Client: The target is a phage tail assembly protein from Gammaproteobacteria: MKKTSVTIKLEYPIEYGEETISEIVLKRPKGKHLRKLPAEMDMDDILLFAGELSDLTPAQIDELDAADITKIQEKISGFLERGQKTGKKPKG

The starting nanobody, numbered sequentially along its chain, is: QVQLVESGGGSVQAGGSLRLSCAASGQISSIKDAGWFRQAPGKEREGVAALRVSTGTTYYADSVKGRFTVSLDNAKNTVYLQMNSLKPEDTALYYCAAVNLLLKNPLDPLVYTYWGQGTQVTVSA

Backbone model:
């Protein structure tokens, strides 16, 4: 069974209220997520997309350390690589 | 996984020129934006010049416009930074960076994911 999500252990756990969060679970993006994605991205776009793919609220996303944001961004970039333009054979 | 290796740094007198090279290897077909960044002692890393691979569009910080040129040799998978009319304030550690995303601001280091080790440029008065 193929995984539908990826878990990232946070280097710097976040504390929000009385809760400590030490990992983030990112769902693999589907068409509904990609349809909303801007062609060009900045950090705000990346964090909004991460929020769409996770259980975290925007307030919790805002507490992430920069090092952990980099981990998340690398996973997001990896998710998106498979949509790149290439010459492809006809389907058989 | 992308590896970036800078070379070409060194010492030069003001008014001189240097050419930096950034050789890319690994899964480089997915790279969409690439650029040069620099960091002087006690200062934050800043964008210098960047290139969008798909269009060849170039971007420059105001402080280097007319003096620096970024270019790409696709055959060698190498990004160059030609630095002319160098000034002492150009002294910094220069980094090559790349990313698999089209960026709203290709001179913003925040969203770049692949980085080289840096090469030192020193410009004496």
């Amino acid at each position: 069974m193929k995984k539908t999500s990826v878990t990232i252990k946070l280097e710097y756990p976040i504390e929000y209220g009385e809760e400590t969060i030490s990992e983030i679970v990112l769902k693999r993006p589907k068409g509904k997520h990609l349809r909303k994605l801007p062609a060009e991205m900045d950090m705000d776009d990346i964090l909004l997309f991460a929020g769409e793919l996770s259980d975290l609220t925007p307030a919790q996303i805002d507490e992430l350390d920069a090092a952990d944001i980099t981990k998340i961004q690398e996973k997001i970039s990896g998710f998106l690589e498979r949509g790149q333009k290439t010459g492809k054979k006809p389907k058989g | 996984q992308v590896q970036l290796v800078e070379s070409g740094g060194g010492s030069v007198q003001a008014g001189g020129s240097l050419r930096l090279s950034c050789a890319a290897s690994g899964q480089i077909s997915s790279i969409k934006d690439a650029g040069w960044f620099r960091q002087a002692p006690g200062k934050e890393r800043e964008g210098v010049a960047a290139l969008r691979v798909s269009t060849g569009t170039t971007y420059y910080a105001d402080s280097v416009k007319g003096r620096f040129t970024v270019s790409l040799d696709n055959a060698k998978n190498t990004v160059y930074l030609q630095m002319n009319s160098l000034k002492p304030e150009d002294t910094a550690l220069y980094y090559c960076a790349a990313v698999n995303l089209l960026l709203k601001n290709p001179l913003d280091p925040l969203v770049y994911t692949y980085w080289g080790q840096g090469t030192q440029v020193t410009v004496s008065a």

Consultant: Every structure and binding outcome here is a computed prediction, and nothing has been measured.

Client: In the binder's CDR3 loop, Leu101 rests against target Met41 and Ile46, and Leu110 against Met43. What do Leu101Met and Leu110Ile do to the strength of the complex?

Consultant: Nothing notable is predicted, so the starting design remains the parent. Both keep their contacts, and Met101 also reaches target Ser77. These greasy spots seem to tolerate similarly sized hydrophobic side chains.

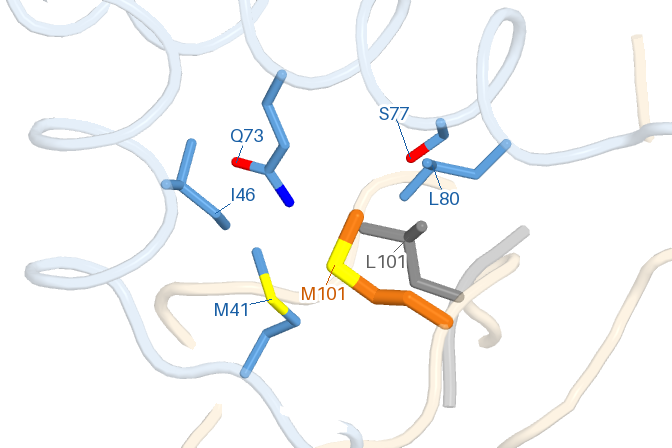
Leu101Met is shown near target Met41, Ile46 and Ser77, with the old side chain gray, the new one orange and target residues blue. Each close-up shows one of several predicted models, with close polar atoms joined by dashes; the text follows the consensus of the predictions, so the two can differ.

Client: Binder Lys104, also in CDR3, lies along target Glu40, Met41 and Asp42, forming a backbone hydrogen bond with Met41 and salt bridges with Asp42 and Asp45. What is the expected outcome of Lys104Asp with Leu101Phe?

Consultant: Probably greatly diminished binding, with no reliable placement on the target. Aspartate would face like charges, though the bulkier phenylalanine could share the blame.

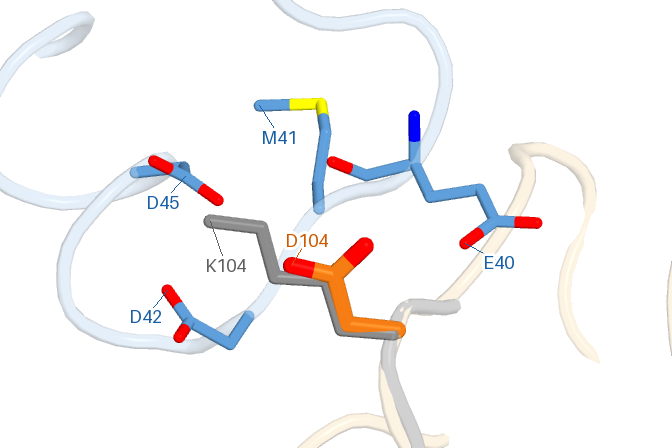
Lys104Asp is overlaid on the parent's pose beside target Asp42 and Asp45.

Client: Binder Leu102 leans on target Glu40 and bonds backbone to backbone with Met41. After Leu101Asp and Leu102Arg, how well does this binder bind?

Consultant: Probably far less well, and its position is uncertain. Arginine might suit Glu40, but aspartate puts a charge against hydrophobic Met41 and Ile46, which is likely costly.

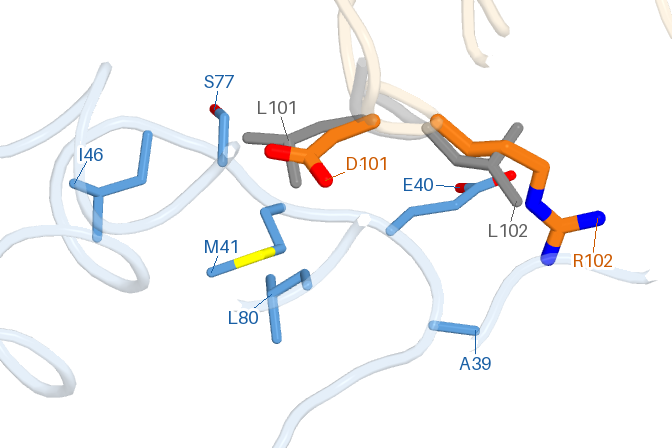
Leu101Asp and Leu102Arg are overlaid on the parent's pose near target Glu40, Met41 and Ile46.

Client: Next to Leu102, binder Leu103 only grazes target Glu40 and Met41. Do Leu102Glu and Leu103Val strengthen binding?

Consultant: No, predicted binding gets weaker, and no dependable arrangement emerges. Glu102 may be repelled by target Glu40, although the valine's effect cannot be separated out.

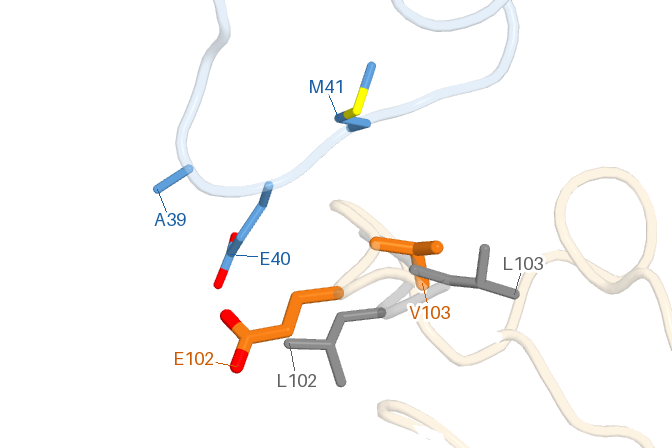
Leu102Glu and Leu103Val appear with target Ala39, Glu40 and Met41.

Client: Binder Asn100, in CDR3, hydrogen-bonds to target Glu81. Would Asn100His with Leu103Lys be a step backward?

Consultant: Yes, predicted binding worsens sharply. Without a trustworthy model of the complex, contacts cannot explain why, but adding lysine near an acidic target is evidently no guarantee.

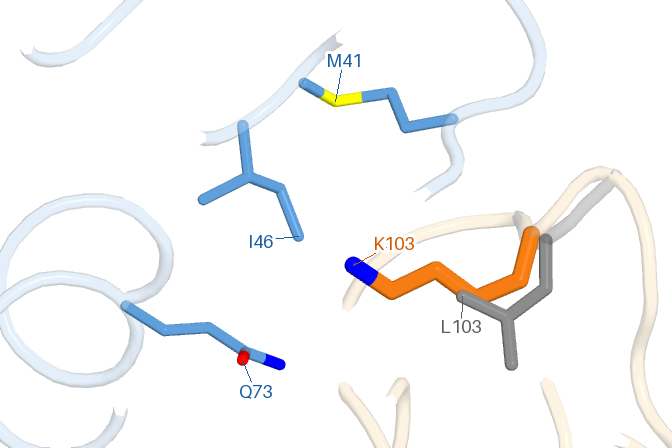
Leu103Lys is overlaid on the parent's pose near target Met41, Ile46 and Gln73.

Client: Later in CDR3, Val111 touches target Asp42, Met43 and Ile46, and its backbone bonds to Gln73. Thr113 sits against target Gln73 and Glu74. What do Val111Pro and Thr113Ile do to the complex?

Consultant: They are predicted to strengthen it, and this variant becomes the parent. Pro111 gives up valine's packing but keeps the backbone bond, while Ile113 covers target Thr70 and Gln73. Binder Lys32 gains a salt bridge to Glu81, Asn100 now engages Ser77, and Lys104 loses its bridge to Asp42. Proline may steady the loop and isoleucine may bury more surface, but neither is tested alone.

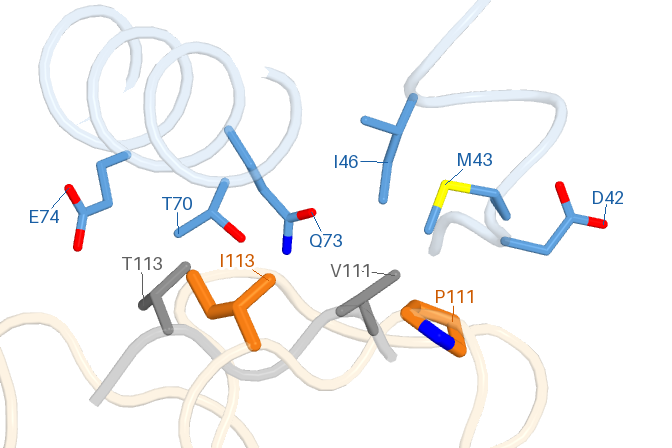
Val111Pro and Thr113Ile appear with target Met43, Ile46, Thr70 and Gln73.

Client: Binder Leu102 still contacts target Glu40, and Lys104 still pairs with Asp45. What is the expected outcome of Leu102Ile and Lys104Tyr?

Consultant: Probably much diminished binding. Both backbone bonds to Met41 survive, and isoleucine keeps leucine's contacts. Tyrosine loses the salt bridge and the packing against Met41 and Asp42, making it the likelier cause.

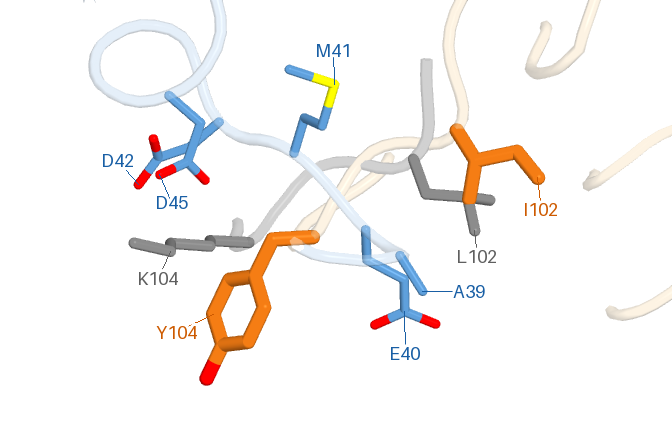
Leu102Ile and Lys104Tyr appear with target Glu40, Met41, Asp42 and Asp45.

Client: Binder Arg52, in CDR2, forms a salt bridge with target Glu40, which Leu102 also touches. After Arg52Phe and Leu102Phe, how well does it bind?

Consultant: Probably much less well. Phe102 preserves the old contacts, but Phe52 hardly reaches Glu40, and binder Lys32 loses its bridge to Glu81. Losing two charge pairs plausibly accounts for the drop.

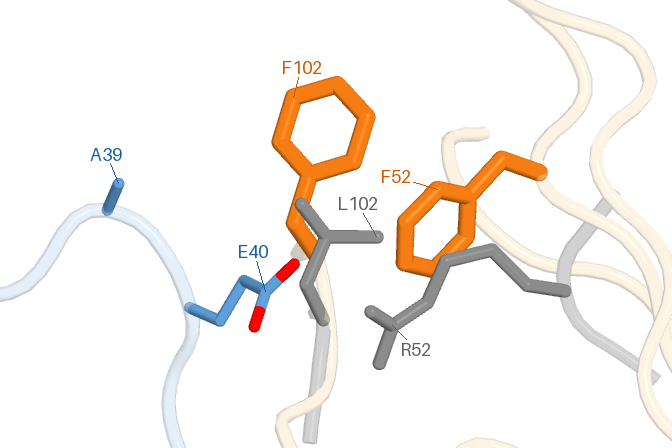
Arg52Phe and Leu102Phe appear with target Ala39 and Glu40.

Client: Binder Leu101 now nestles among target Met41, Ile46, Gln73 and Ser77, while Lys104 holds Asp45. Do Leu101Thr and Lys104Tyr strengthen binding?

Consultant: No, it is predicted to get far weaker, with no settled binding position. Tyrosine again removes the positive charge, and threonine is probably too small and polar to fill leucine's place.

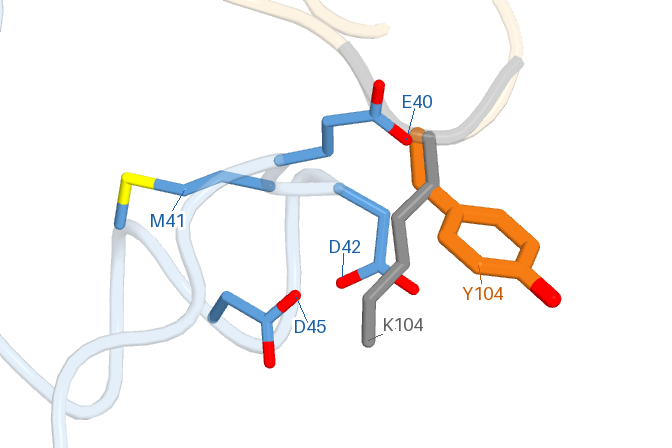
Lys104Tyr is overlaid on the parent's pose beside target Asp42 and Asp45.

Client: Binder Ile28, in CDR1, has no lasting target contact. Asn100 touches target Ser77 and makes a backbone hydrogen bond to it. Would Ile28Thr and Asn100Leu be a step backward?

Consultant: No, a predicted step forward, giving a new parent. Leu100 keeps both interactions and adds packing against target Glu74, perhaps covering that helix better. Thr28 makes no steady contact, though it could contribute indirectly.

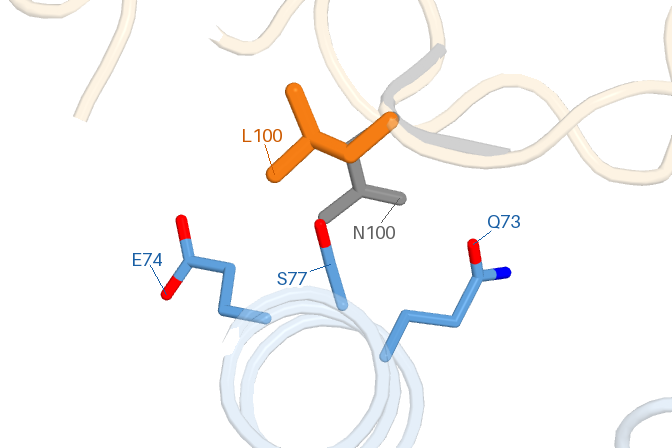
Asn100Leu appears with target Gln73, Glu74 and Ser77.

Client: Also in CDR1, Ser29 has no consistent partner, and Ser30 hydrogen-bonds to target Glu81. What do Ser29Phe and Ser30Arg do to the complex?

Consultant: They strengthen it in the predictions, and both carry forward. Arg30 lies against Glu81, forms a salt bridge with it and hydrogen-bonds to target Ser77. That seems to outweigh Leu100 losing its Glu74 contact and its backbone bond to Ser77. Phe29 finds no steady partner, so arginine is the likelier contributor.

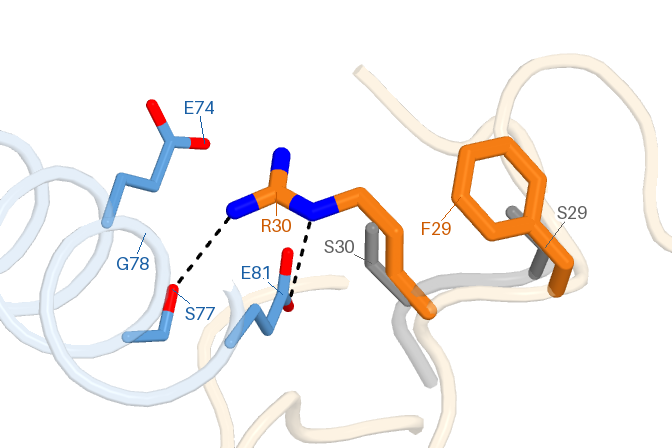
Ser29Phe and Ser30Arg appear with target Ser77 and Glu81.

Client: Binder Leu103 still skims target Glu40 and Met41, and Lys104 bridges to Asp45. What is the expected outcome of Leu103Ile and Lys104His?

Consultant: Probably diminished binding. Ile103 stays peripheral. His104 keeps the backbone bond but loses the salt bridge and most of the packing, and Leu101 slips off Met41. Histidine, shorter and mostly neutral, appears a poor stand-in for lysine.

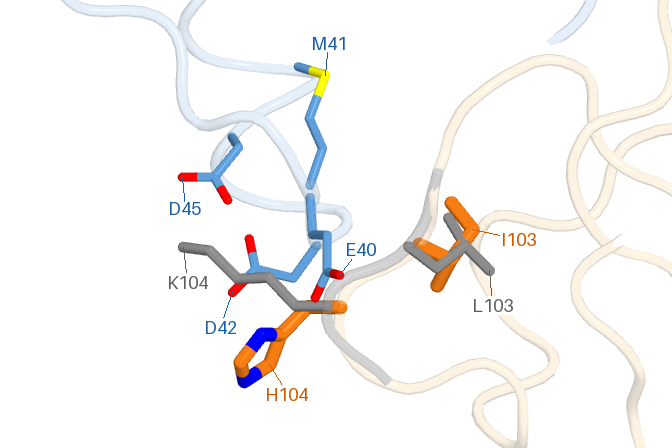
Leu103Ile and Lys104His appear with target Glu40, Met41 and Asp45.

Client: Binder Arg52 pairs with target Glu40, and Leu101 occupies the patch around Met41 and Ile46. After Arg52Asp and Leu101Tyr, how well does it bind?

Consultant: Probably far less well. Tyr101 still meets both residues and hydrogen-bonds to Gln73, but no longer packs against Gln73 or Ser77, and binder Ile113 leaves Thr70. Asp52 loses hold of Glu40. Charge reversal and crowding by the ring could both matter.

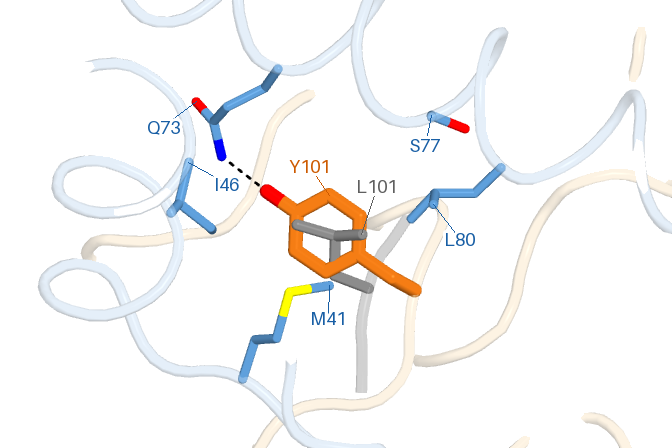
Leu101Tyr appears with target Met41, Ile46, Gln73 and Ser77.

Client: With binder Leu101 in that patch and Leu103 at the fringe of Met41, do Leu101Gln and Leu103Pro strengthen binding?

Consultant: No, modelled binding gets much weaker, and the placement is unreliable. Glutamine brings a polar group into greasy surroundings, and proline may distort the stretch that bonds to Met41.

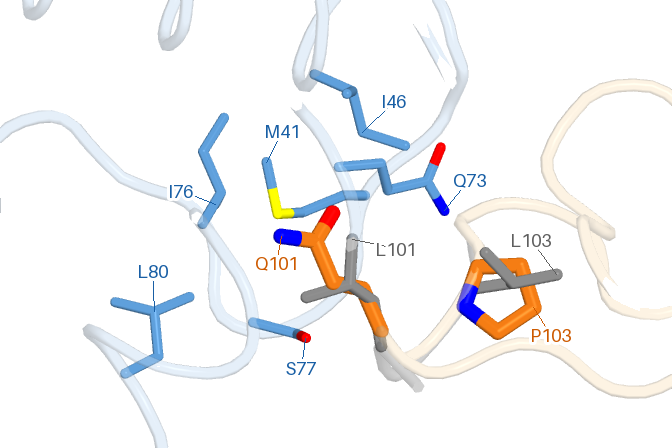
Leu101Gln and Leu103Pro are overlaid on the parent's pose near target Met41, Ile46 and Gln73.

Client: Binder Leu100 rests on target Ser77, and Leu110 on Met43. Would Leu100Pro and Leu110Pro be a step backward?

Consultant: Yes, predicted binding worsens. Pro100 retains Ser77, but Pro110 scarcely reaches Met43, and Leu101 loses Gln73. Pro111 picks up Met43, apparently without making up for the shorter side chains or a reshaped loop.

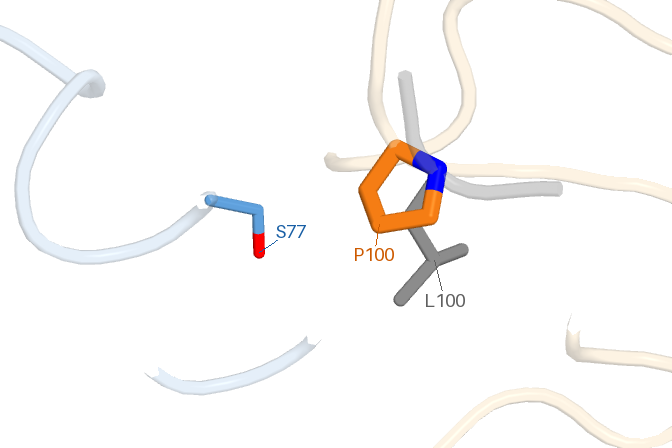
Leu100Pro appears with target Ser77.

Client: Binder Arg30 holds target Ser77 and Glu81, while nearby Asp33 has no stable contact. What do Arg30Ser and Asp33Glu do to the complex?

Consultant: They are predicted to weaken it. Neither new residue engages the target steadily, although Leu100 regains Glu74 and its backbone bond to Ser77. Since Phe29 remains, this supports arginine's importance, but Glu33 prevents a clean test.

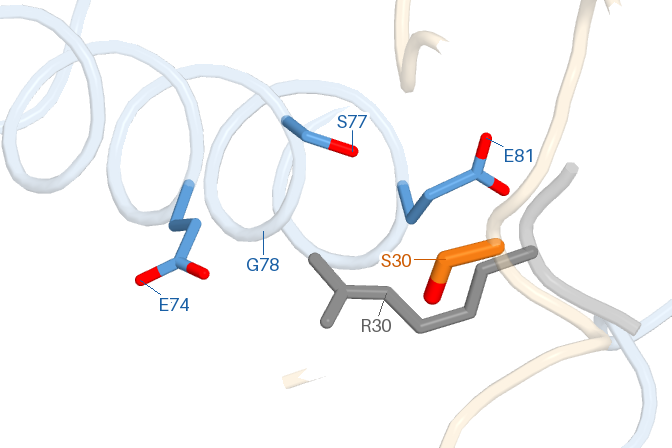
Arg30Ser appears with target Ser77 and Glu81.

Client: Binder Leu102 contacts target Glu40 and the Met41 backbone, while Leu103 only brushes both residues. What is the expected outcome of Leu102Pro and Leu103Phe?

Consultant: Probably greatly diminished binding. Phe103 spreads across target Met41, Asp42, Met43, Ile46 and Gln73, and Lys104 regains its bridge to Asp42. However, Pro102 keeps only the backbone bond, and Leu101 loses Ile46 and Gln73. The ring may be displacing a better-fitting leucine.

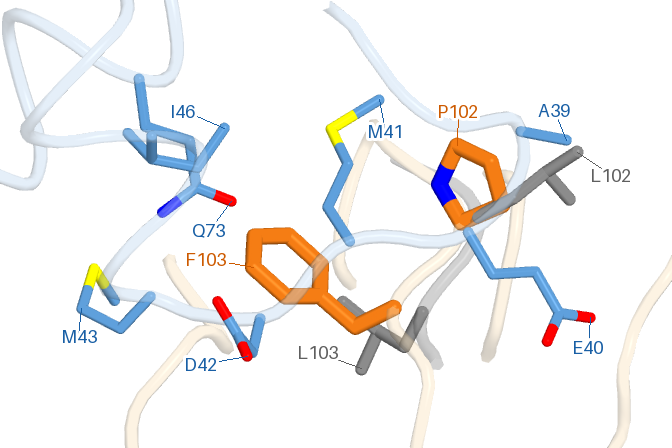
Leu102Pro and Leu103Phe appear with target Glu40, Met41, Ile46 and Gln73.

Client: Which design comes out best?

Consultant: The one combining Ile28Thr, Ser29Phe, Ser30Arg, Asn100Leu, Val111Pro and Thr113Ile. It is predicted to bind far better than the start, with a confidently modelled interface: QVQLVESGGGSVQAGGSLRLSCAASGQTFRIKDAGWFRQAPGKEREGVAALRVSTGTTYYADSVKGRFTVSLDNAKNTVYLQMNSLKPEDTALYYCAAVLLLLKNPLDPLPYIYWGQGTQVTVSA

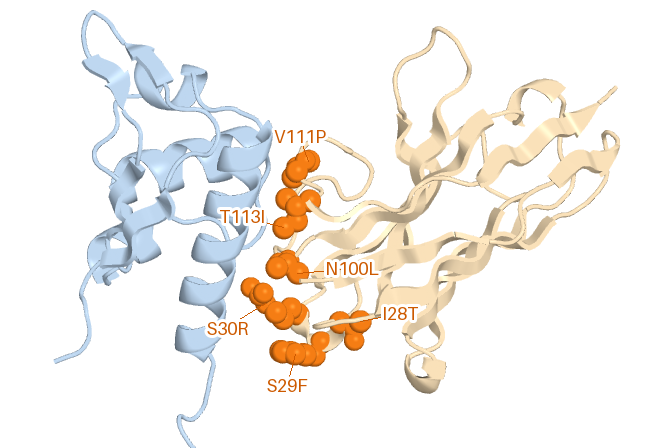
The whole final complex is shown with the target pale blue, the binder pale orange and the changed side chains as orange spheres.

Client: What does this target want from a binder?

Consultant: The predictions favor a hydrophobic center bordered by positive charges. Binder position 101 suits leucine or methionine against target Met41 and Ile46, and 110 suits leucine or isoleucine against Met43. Arg30, Arg52 and Lys104 meet the target's acidic Glu81, Glu40 and Asp45, respectively, while the backbone at 102 and 104 bonds to Met41. Along the target helix from Thr70 to Ser77, the favored combination is Leu100, Pro111 and Ile113, with binder Tyr114 hydrogen-bonding to Glu74.

The predictions discourage replacing those three positive residues, putting polar or aromatic side chains at 101, and adding acids or prolines at 102 or a ring at 103. Because the substitutions come in pairs, each individual preference remains an inference.